The surface this binder covers is mostly loops, with short stretches of helix, and mixes nonpolar side chains with charged ones. It belongs to a glutamine amidotransferase domain-containing protein from Pseudomonas.

Target sequence: MKKIACIQHLAEEGPGALADWALGRDVAIELFRGDLGQLPTHEDYDAYVLLGGPFNVVGADCPPWLEQEKVWLGNLLRKAKPVLGICLGGQLLADRLGAQVAPIDHPEGGWCEVELIGDGEDGGQNMQVLQWHERGFALPAGARHLARGSDWENQAYSVGDGMIGLQFHPEWTPQIVKALNHRFTAESPLPMPSPSDEARYARMHQWFFGLLDRWSASWSK

Starting nanobody: DVQLVESGGGLVQAGGSLRLSCAASGFTFSNYEDYWGRQAPGKGREWVSGILNGVDNTYYADSVKGRFTISRDNAKNTLYLQMNNLKPEDTALYYCARGILGPFYKAYWGQGTQVTVSS

Predicted complex (target, then binder):
Amino acid sequence: MKKIACIQHLAEEGPGALADWALGRDVAIELFRGDLGQLPTHEDYDAYVLLGGPFNVVGADCPPWLEQEKVWLGNLLRKAKPVLGICLGGQLLADRLGAQVAPIDHPEGGWCEVELIGDGEDGGQNMQVLQWHERGFALPAGARHLARGSDWENQAYSVGDGMIGLQFHPEWTPQIVKALNHRFTAESPLPMPSPSDEARYARMHQWFFGLLDRWSASWSK
Amino acid sequence: DVQLVESGGGLVQAGGSLRLSCAASGFTFSNYEDYWGRQAPGKGREWVSGILNGVDNTYYADSVKGRFTISRDNAKNTLYLQMNNLKPEDTALYYCARGILGPFYKAYWGQGTQVTVSS
């Protein structure tokens, strides 16, 4: 059985659709609350997922536990472990790969459109995704650019076979969005889920499952 | 408006103890995390201990585990660091920090209190 160590950084931002995919593929997930100082104490995992959170990976607002997570992640990357980073996690991965993470001119929130890049079946297609961020990442050296947006260009990248960073939240479910809206009230830009959103969630999750299938095919290398 | 003020530093012999305090004022939010950090001369900041989001969720750097104890008195809005069995390498400026867990995290830092451990 393949096993993922999943680093969660906020109670409301659990693995979401990643858990649905893992259950359907007989993949085990072990959760670690990085925001509570919990990180894996060993490296007997096939892959690692870094989830989102309302934090900054650089500067004076980077919390001490995230600085410790940076050191830990640097070690994983030196050992070429597969890593998927989502939002905060995508920025954290980019930072550890030497790319700049900085404020963006037009913060994104709610449903946004991205263009998928590549020569596969998805190349050139647009997709609605959930967003909530005020910072973005530059592409790491040697990265493939996997998705772009009109307000922020660098929406997804990959480096080598096993490292993937996403700025948007393909893992979010209606339950997670409801929890975030309850937690942050009027400060949340996320529309309350409704039946009219079902197709957008389904399309985004189907894309995410395809990404995870391709990513997980590379884990034994 | 918001303020963190450390106290309790000083000179102490190796093997001794000190208790640091951090008085917090002006904060109106109820969701926050508290930390102690330190900075030795010519070195970067080091995270020492924290009371993370949640009751009984304490963190300690490996270098201080078993020797330092963090605690908080909510009635006095005061954070503490009990430092036992002090070593010369513990010599540093110790500062507290409070992170406000809003839609965008914001950290506030105190100015620090000096701890000097002599052999």

Every structure and change in binding here is computed rather than measured. Numbering runs sequentially along each chain, not by an antibody scheme. Each candidate mutates the parent sequence, meaning the best binder so far, and only an improvement is carried forward.

## Candidate 1

Q: Binder Leu52 rests on target Leu36, Gly99 has no steady partner, and Leu101 lies against target Phe55. If we keep only improvements, do Leu52 to Arg, Gly99 to Met and Leu101 to Ile together qualify?

A: They don't; predicted binding goes down. Arg52 forms a salt bridge with target Asp35 but approaches the target's like-charged Arg33. Met99 and Ile101 add nonpolar contacts, yet the pose shifts and binder Tyr105 loses its backbone hydrogen bond to target Pro54, which may outweigh those gains.

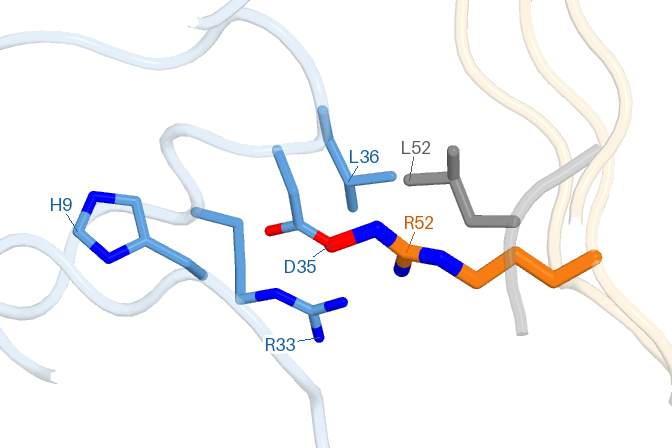
Leu52 to Arg near target Arg33, Asp35 and Leu36, with the old side chain overlaid in gray, the new one orange and target residues blue. Only one of the repeated predictions is pictured each time, with dashes for its possible hydrogen bonds; a bond that most other predictions lack is treated as absent in the text.

## Candidate 2

Q: Binder Tyr35 contacts target Pro64 and Trp65, Tyr105 contacts target Pro54, Phe55, Asp61 and Pro63, and Lys106 grazes that same Asp61. Do Tyr35 to Trp, Tyr105 to Arg and Lys106 to Thr reduce the hold?

A: Yes, the predicted hold is greatly reduced. No reliable pose emerges; losing the well-packed Tyr105 ring is one possible cause.

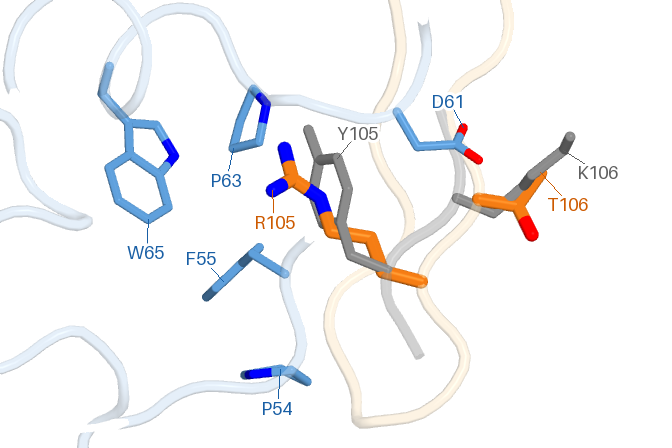
Tyr105 to Arg and Lys106 to Thr, overlaid on the parent pose near target Phe55, Asp61 and Pro63.

## Candidate 3

Q: Binder Glu33 brushes target Asp35 and Trp65, Asn53 brushes target Leu36, and Pro103 sits against target Phe184 and Glu187. How does a candidate with Glu33 to Leu, Asn53 to Ile and Pro103 to Asp fare?

A: It fares far worse in the prediction and cannot be placed confidently. Asp103 might repel target Glu187, though that mutation is not isolated.

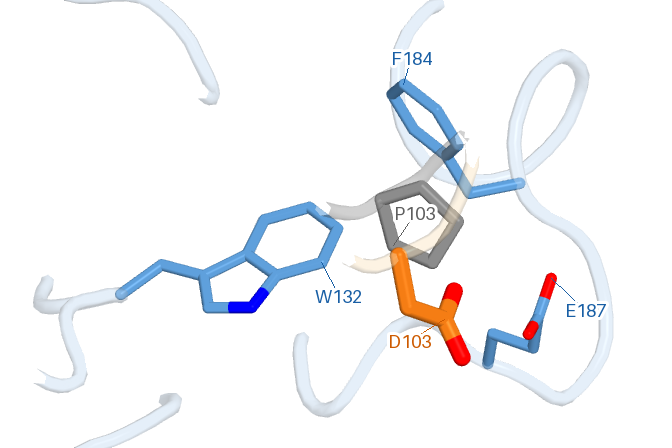
Pro103 to Asp, overlaid on the parent pose near target Trp132, Phe184 and Glu187.

## Candidate 4

Q: Binder Asn57, in CDR2, leans on target Leu36. Should Asn57 to Glu bind worse than the parent sequence?

A: Yes, it is expected to bind far worse. Its placement is uncertain, but a negative charge may suit this leucine, next to target Asp35, poorly.

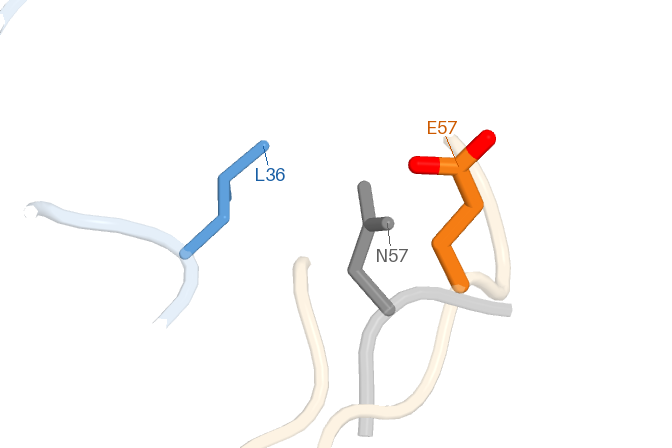
Asn57 to Glu beside target Leu36.

## Candidate 5

Q: Binder Phe104, in CDR3, lies against target Glu134. Does Phe104 to Glu weaken binding?

A: Yes, modelled binding weakens. Glu104 gains a salt bridge with target Arg135 but sits near the acidic Glu134, and binder Pro103 loses target Phe184. Repulsion and lost packing probably outweigh the bridge.

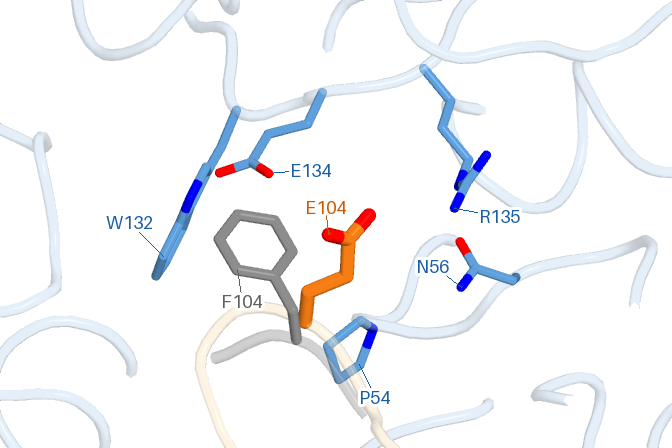
Phe104 to Glu near target Trp132, Glu134 and Arg135.

## Candidate 6

Q: Binder Tyr105, in CDR3, nestles against target Phe55, Asp61 and Pro63, its backbone bonded to target Pro54. Were the binder to carry Tyr105 to Asp, how would it fare?

A: Likely far worse, with no dependable pose predicted. Aspartate removes the ring and could bring a negative charge close to target Asp61.

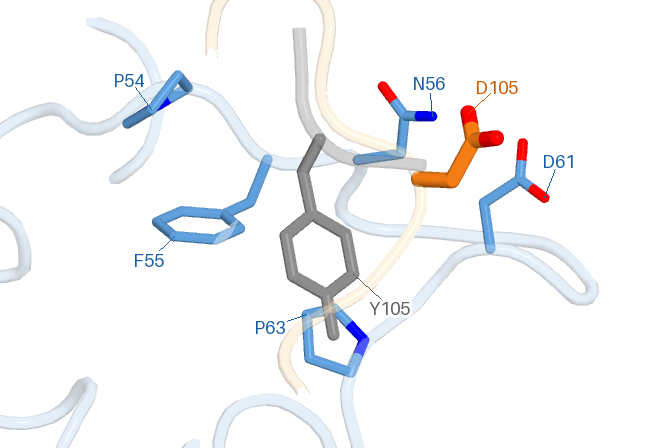
Tyr105 to Asp near target Phe55, Asp61 and Pro63.

## Candidate 7

Q: Binder Asn31 grazes target Arg183, while Leu101 and Tyr105 share target Phe55. Do Asn31 to Asp, Leu101 to Asp and Tyr105 to Leu qualify as an improvement?

A: They don't; predicted binding falls steeply and the pose is unresolved. Poorer nonpolar cover of target Phe55 is a plausible reason.

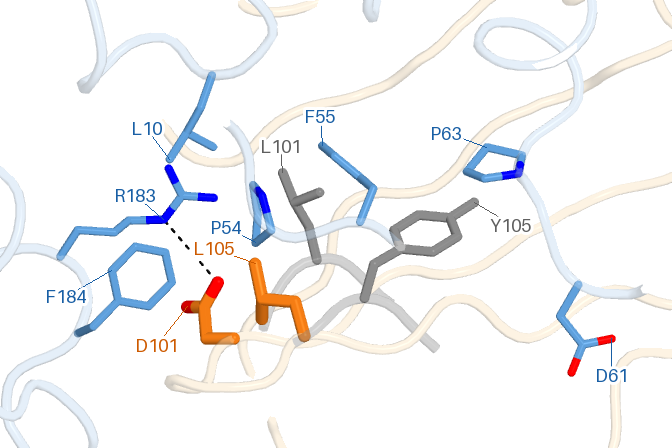
Tyr105 to Leu and Leu101 to Asp near target Pro54, Phe55 and Phe184.

## Candidate 8

Q: Binder Tyr35, in CDR1, presses on target Pro64 and Trp65 and hydrogen-bonds to the latter. Does Tyr35 to Leu loosen the hold?

A: No, the predicted hold becomes firmer, and Leu35 enters the parent sequence. It only skims the target, while binder Trp47 gains target Gly37 and binder Tyr59 replaces Leu52 against target Leu36. These contacts do not clearly explain the gain.

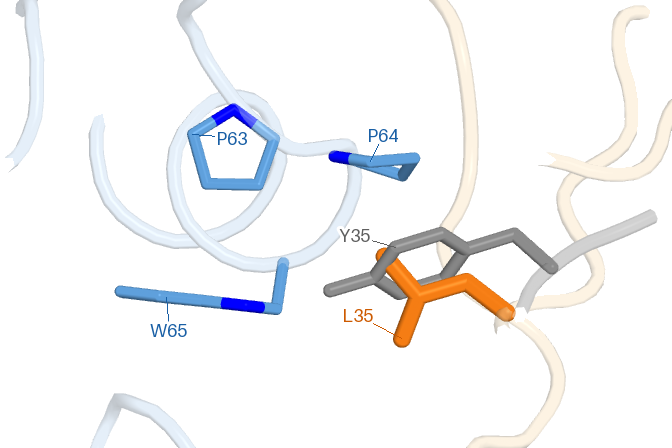
Tyr35 to Leu near target Pro63, Pro64 and Trp65.

## Candidate 9

Q: Binder Asn57 now has no steady target contact. How does Asn57 to Tyr fare against the parent sequence?

A: It fares far worse as modelled, with no trustworthy pose. The ring may not fit among its present neighbours, but no contacts establish that.

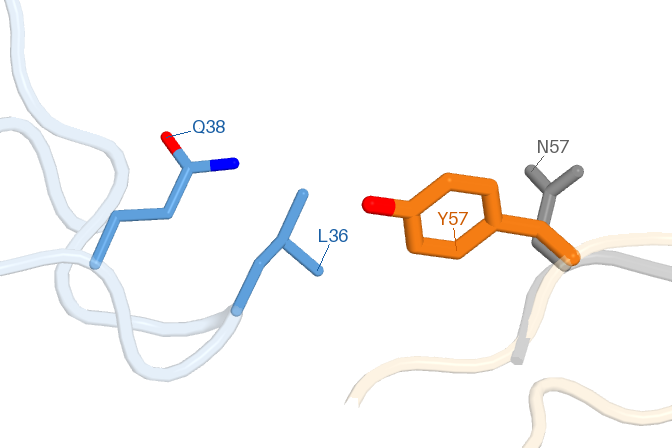
Asn57 to Tyr, overlaid on the parent pose near target Leu36 and Gln38.

## Candidate 10

Q: Binder Lys106, in CDR3, only just reaches target Asp61. Should Lys106 to Leu bind worse?

A: Yes, far worse by prediction, and the pose is uncertain. So faint a contact explains little, although lysine may offer longer-range attraction to the aspartate.

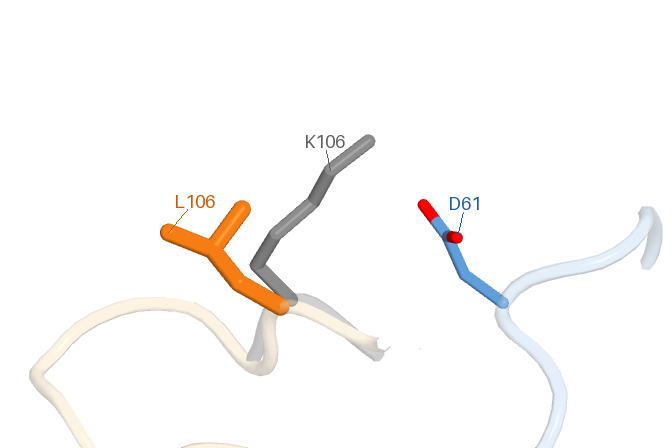
Lys106 to Leu beside target Asp61.

## Candidate 11

Q: The backbone of binder Ala107 hydrogen-bonds to target Asp61. Does Ala107 to Asn weaken binding?

A: Yes, computed binding weakens sharply, leaving no reliable placement. Asparagine may disturb the local backbone geometry behind that bond.

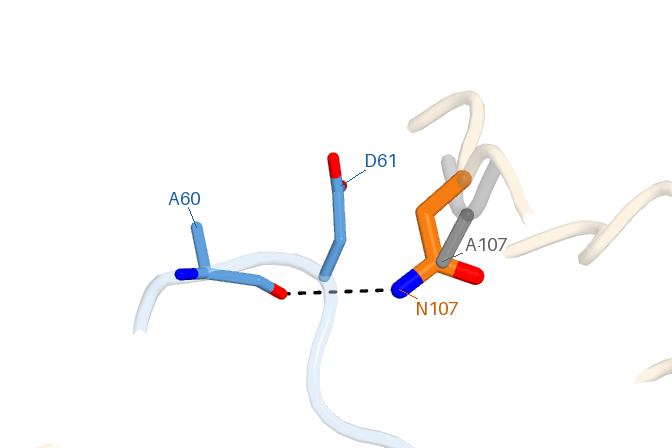
Ala107 to Asn near target Ala60 and Asp61.

## Candidate 12

Q: Binder Ser30, Asn57 and Gly99 lack steady partners, while Ala107 bonds to target Asp61. With Ser30 to Asp, Asn57 to Lys, Gly99 to Val and Ala107 to Thr, how would the binder fare?

A: Far worse, the prediction suggests. Without a credible pose, the loss cannot be traced to any one mutation.

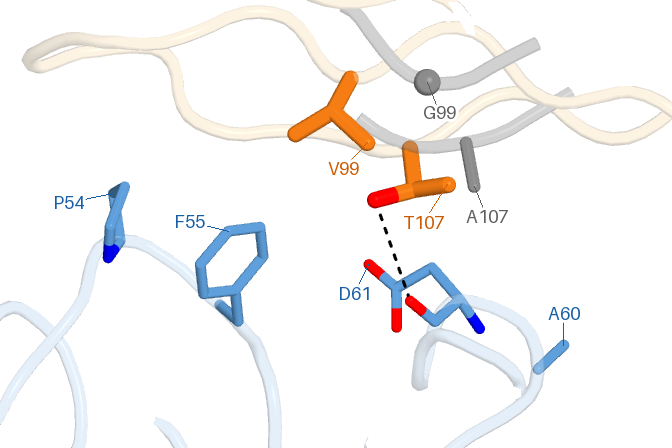
Ala107 to Thr and Gly99 to Val near target Phe55, Ala60 and Asp61.

## Candidate 13

Q: Binder Asn31 and Glu33 graze target Arg183 and Trp65 respectively, Tyr59 meets target Leu36, and Tyr105 meets target Pro54, Phe55 and Pro63. Do Asn31 to Arg, Glu33 to Leu, Tyr59 to Trp and Tyr105 to Val earn a place?

A: They don't; predicted binding drops heavily, with no settled pose. Losing Tyr105 is again a suspect, as is repulsion between Arg31 and target Arg183.

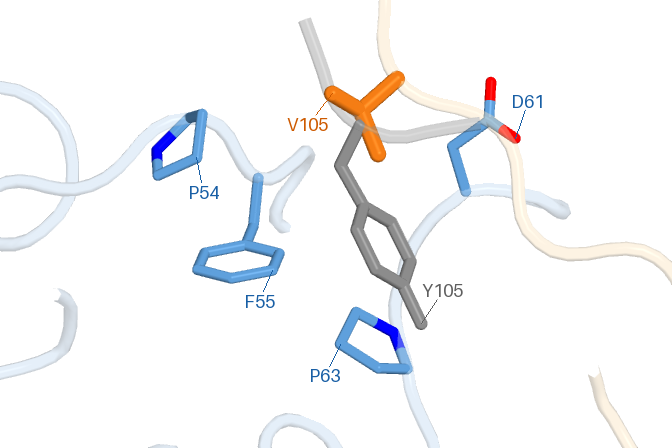
Tyr105 to Val, overlaid on the parent pose near target Pro54, Phe55 and Pro63.

## Candidate 14

Q: Binder Asn31 lightly touches target Arg183, Leu35 skims target Pro63 through Trp65, and Leu101 brushes target Arg183 and Phe184. Do Asn31 to Asp, Leu35 to Tyr and Leu101 to Ile reduce the hold?

A: No, the modelled hold becomes firmer, and all three are carried forward. Asp31 forms a salt bridge with target Arg183, the restored Tyr35 rests on target Pro64, and Ile101 makes only glancing contacts. The charge pair plausibly helps, though its share is not isolated.

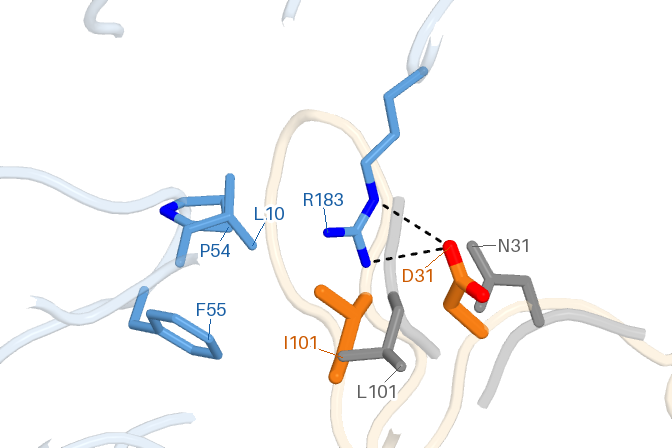
Leu101 to Ile and Asn31 to Asp near target Pro54, Phe55 and Arg183.

## Candidate 15

Q: Binder Asp31 pairs with target Arg183, Tyr105 covers target Phe55, Asp61 and Pro63, and Ala107 bonds to that Asp61. How do Asp31 to Asn, Tyr105 to Leu and Ala107 to Gly fare?

A: They fare far worse in the prediction, and no pose is convincing. Losing a salt bridge and a ring while loosening the backbone could all contribute.

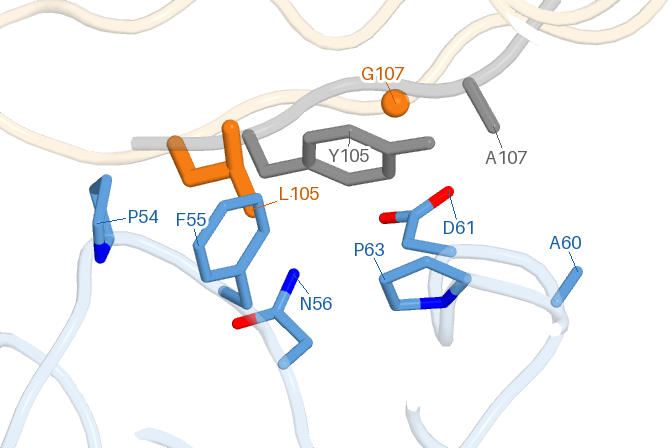
Tyr105 to Leu and Ala107 to Gly near target Phe55, Asp61 and Pro63.

## Candidate 16

Q: Binder Gly102 grazes target Pro54 and Phe184, while Tyr105, Ala107 and, faintly, Lys106 gather around target Asp61. Should Gly102 to Trp, Tyr105 to Ser, Lys106 to Ser and Ala107 to Arg make binding worse?

A: Yes, it is expected to be far worse. The pose is unresolved, perhaps because so much redistributed bulk reshapes CDR3.

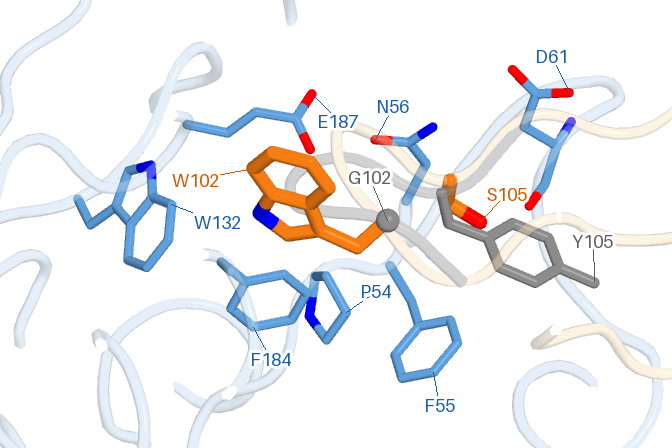
Tyr105 to Ser and Gly102 to Trp, overlaid on the parent pose near target Phe55, Trp132 and Phe184.

## Candidate 17

Q: Binder Leu52 rests on target Leu36, Asn57 bonds to that leucine's backbone, Asn53 brushes it and target Arg183, and Ala107 bonds to target Asp61. Do Leu52 to Arg, Asn53 to Ser, Asn57 to Tyr and Ala107 to Thr weaken binding?

A: No, they strengthen predicted binding, and all four join the parent sequence. Arg52 forms a salt bridge with target Asp35 despite nearby target Arg33, Tyr57 covers target Leu36 and Gly37, and Thr107 hydrogen-bonds to target Asp61. Ser53 has no steady partner. Arg52, Tyr57 and Thr107 each appear in earlier losing candidates, so their value probably depends on the surrounding sequence.

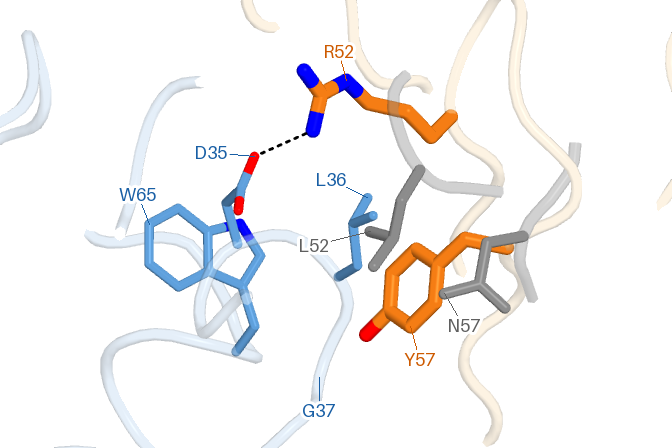
Leu52 to Arg and Asn57 to Tyr near target Asp35, Leu36 and Gly37.

## Candidate 18

Q: Binder Tyr35 rests on target Pro64. Were the binder to carry Tyr35 to Phe, how would it fare?

A: Likely on par, by prediction, so the parent sequence stays. Phe35 keeps the proline contact, suggesting the hydroxyl adds little here.

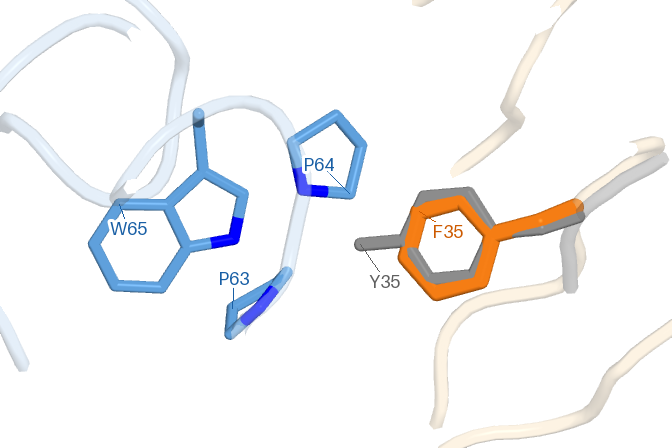
Tyr35 to Phe near target Pro63, Pro64 and Trp65.

## The design and its target

Candidate 17 is the overall best, with a confidently modelled interface and far better predicted binding than the start. It differs from the start by Asp31, Arg52, Ser53, Tyr57, Ile101 and Thr107.

Final sequence: DVQLVESGGGLVQAGGSLRLSCAASGFTFSDYEDYWGRQAPGKGREWVSGIRSGVDYTYYADSVKGRFTISRDNAKNTLYLQMNNLKPEDTALYYCARGIIGPFYKTYWGQGTQVTVSS

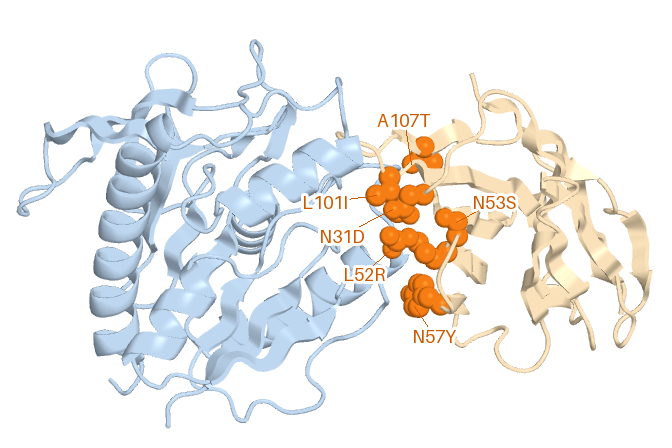
The whole final complex, with the target pale blue, the binder pale orange and side chains that differ from the start as orange spheres.

The predictions favor a nonpolar and aromatic CDR3: Ile101 and Tyr105 against target Phe55, with a backbone bond from Tyr105 to target Pro54, and Pro103 and Phe104 against target Trp132 and its neighbours. They also favor keeping Lys106 and a hydrogen bond from position 107 to target Asp61.

Around that core, the favored combinations pair binder Asp31 with target Arg183 and binder Arg52 with target Asp35, and lay binder Tyr57 over target Leu36, though none is shown to help alone. Binder position 35, by target Pro64, is more forgiving, accepting Tyr, Phe or Leu in the backgrounds tried.

The predictions argue against acidic side chains at binder positions 57, 104 and 105, Leu at 106, Asn at 107, and Tyr57 introduced by itself. Most consistently, they favor retaining Tyr105, since every candidate that replaces it is predicted to bind far worse.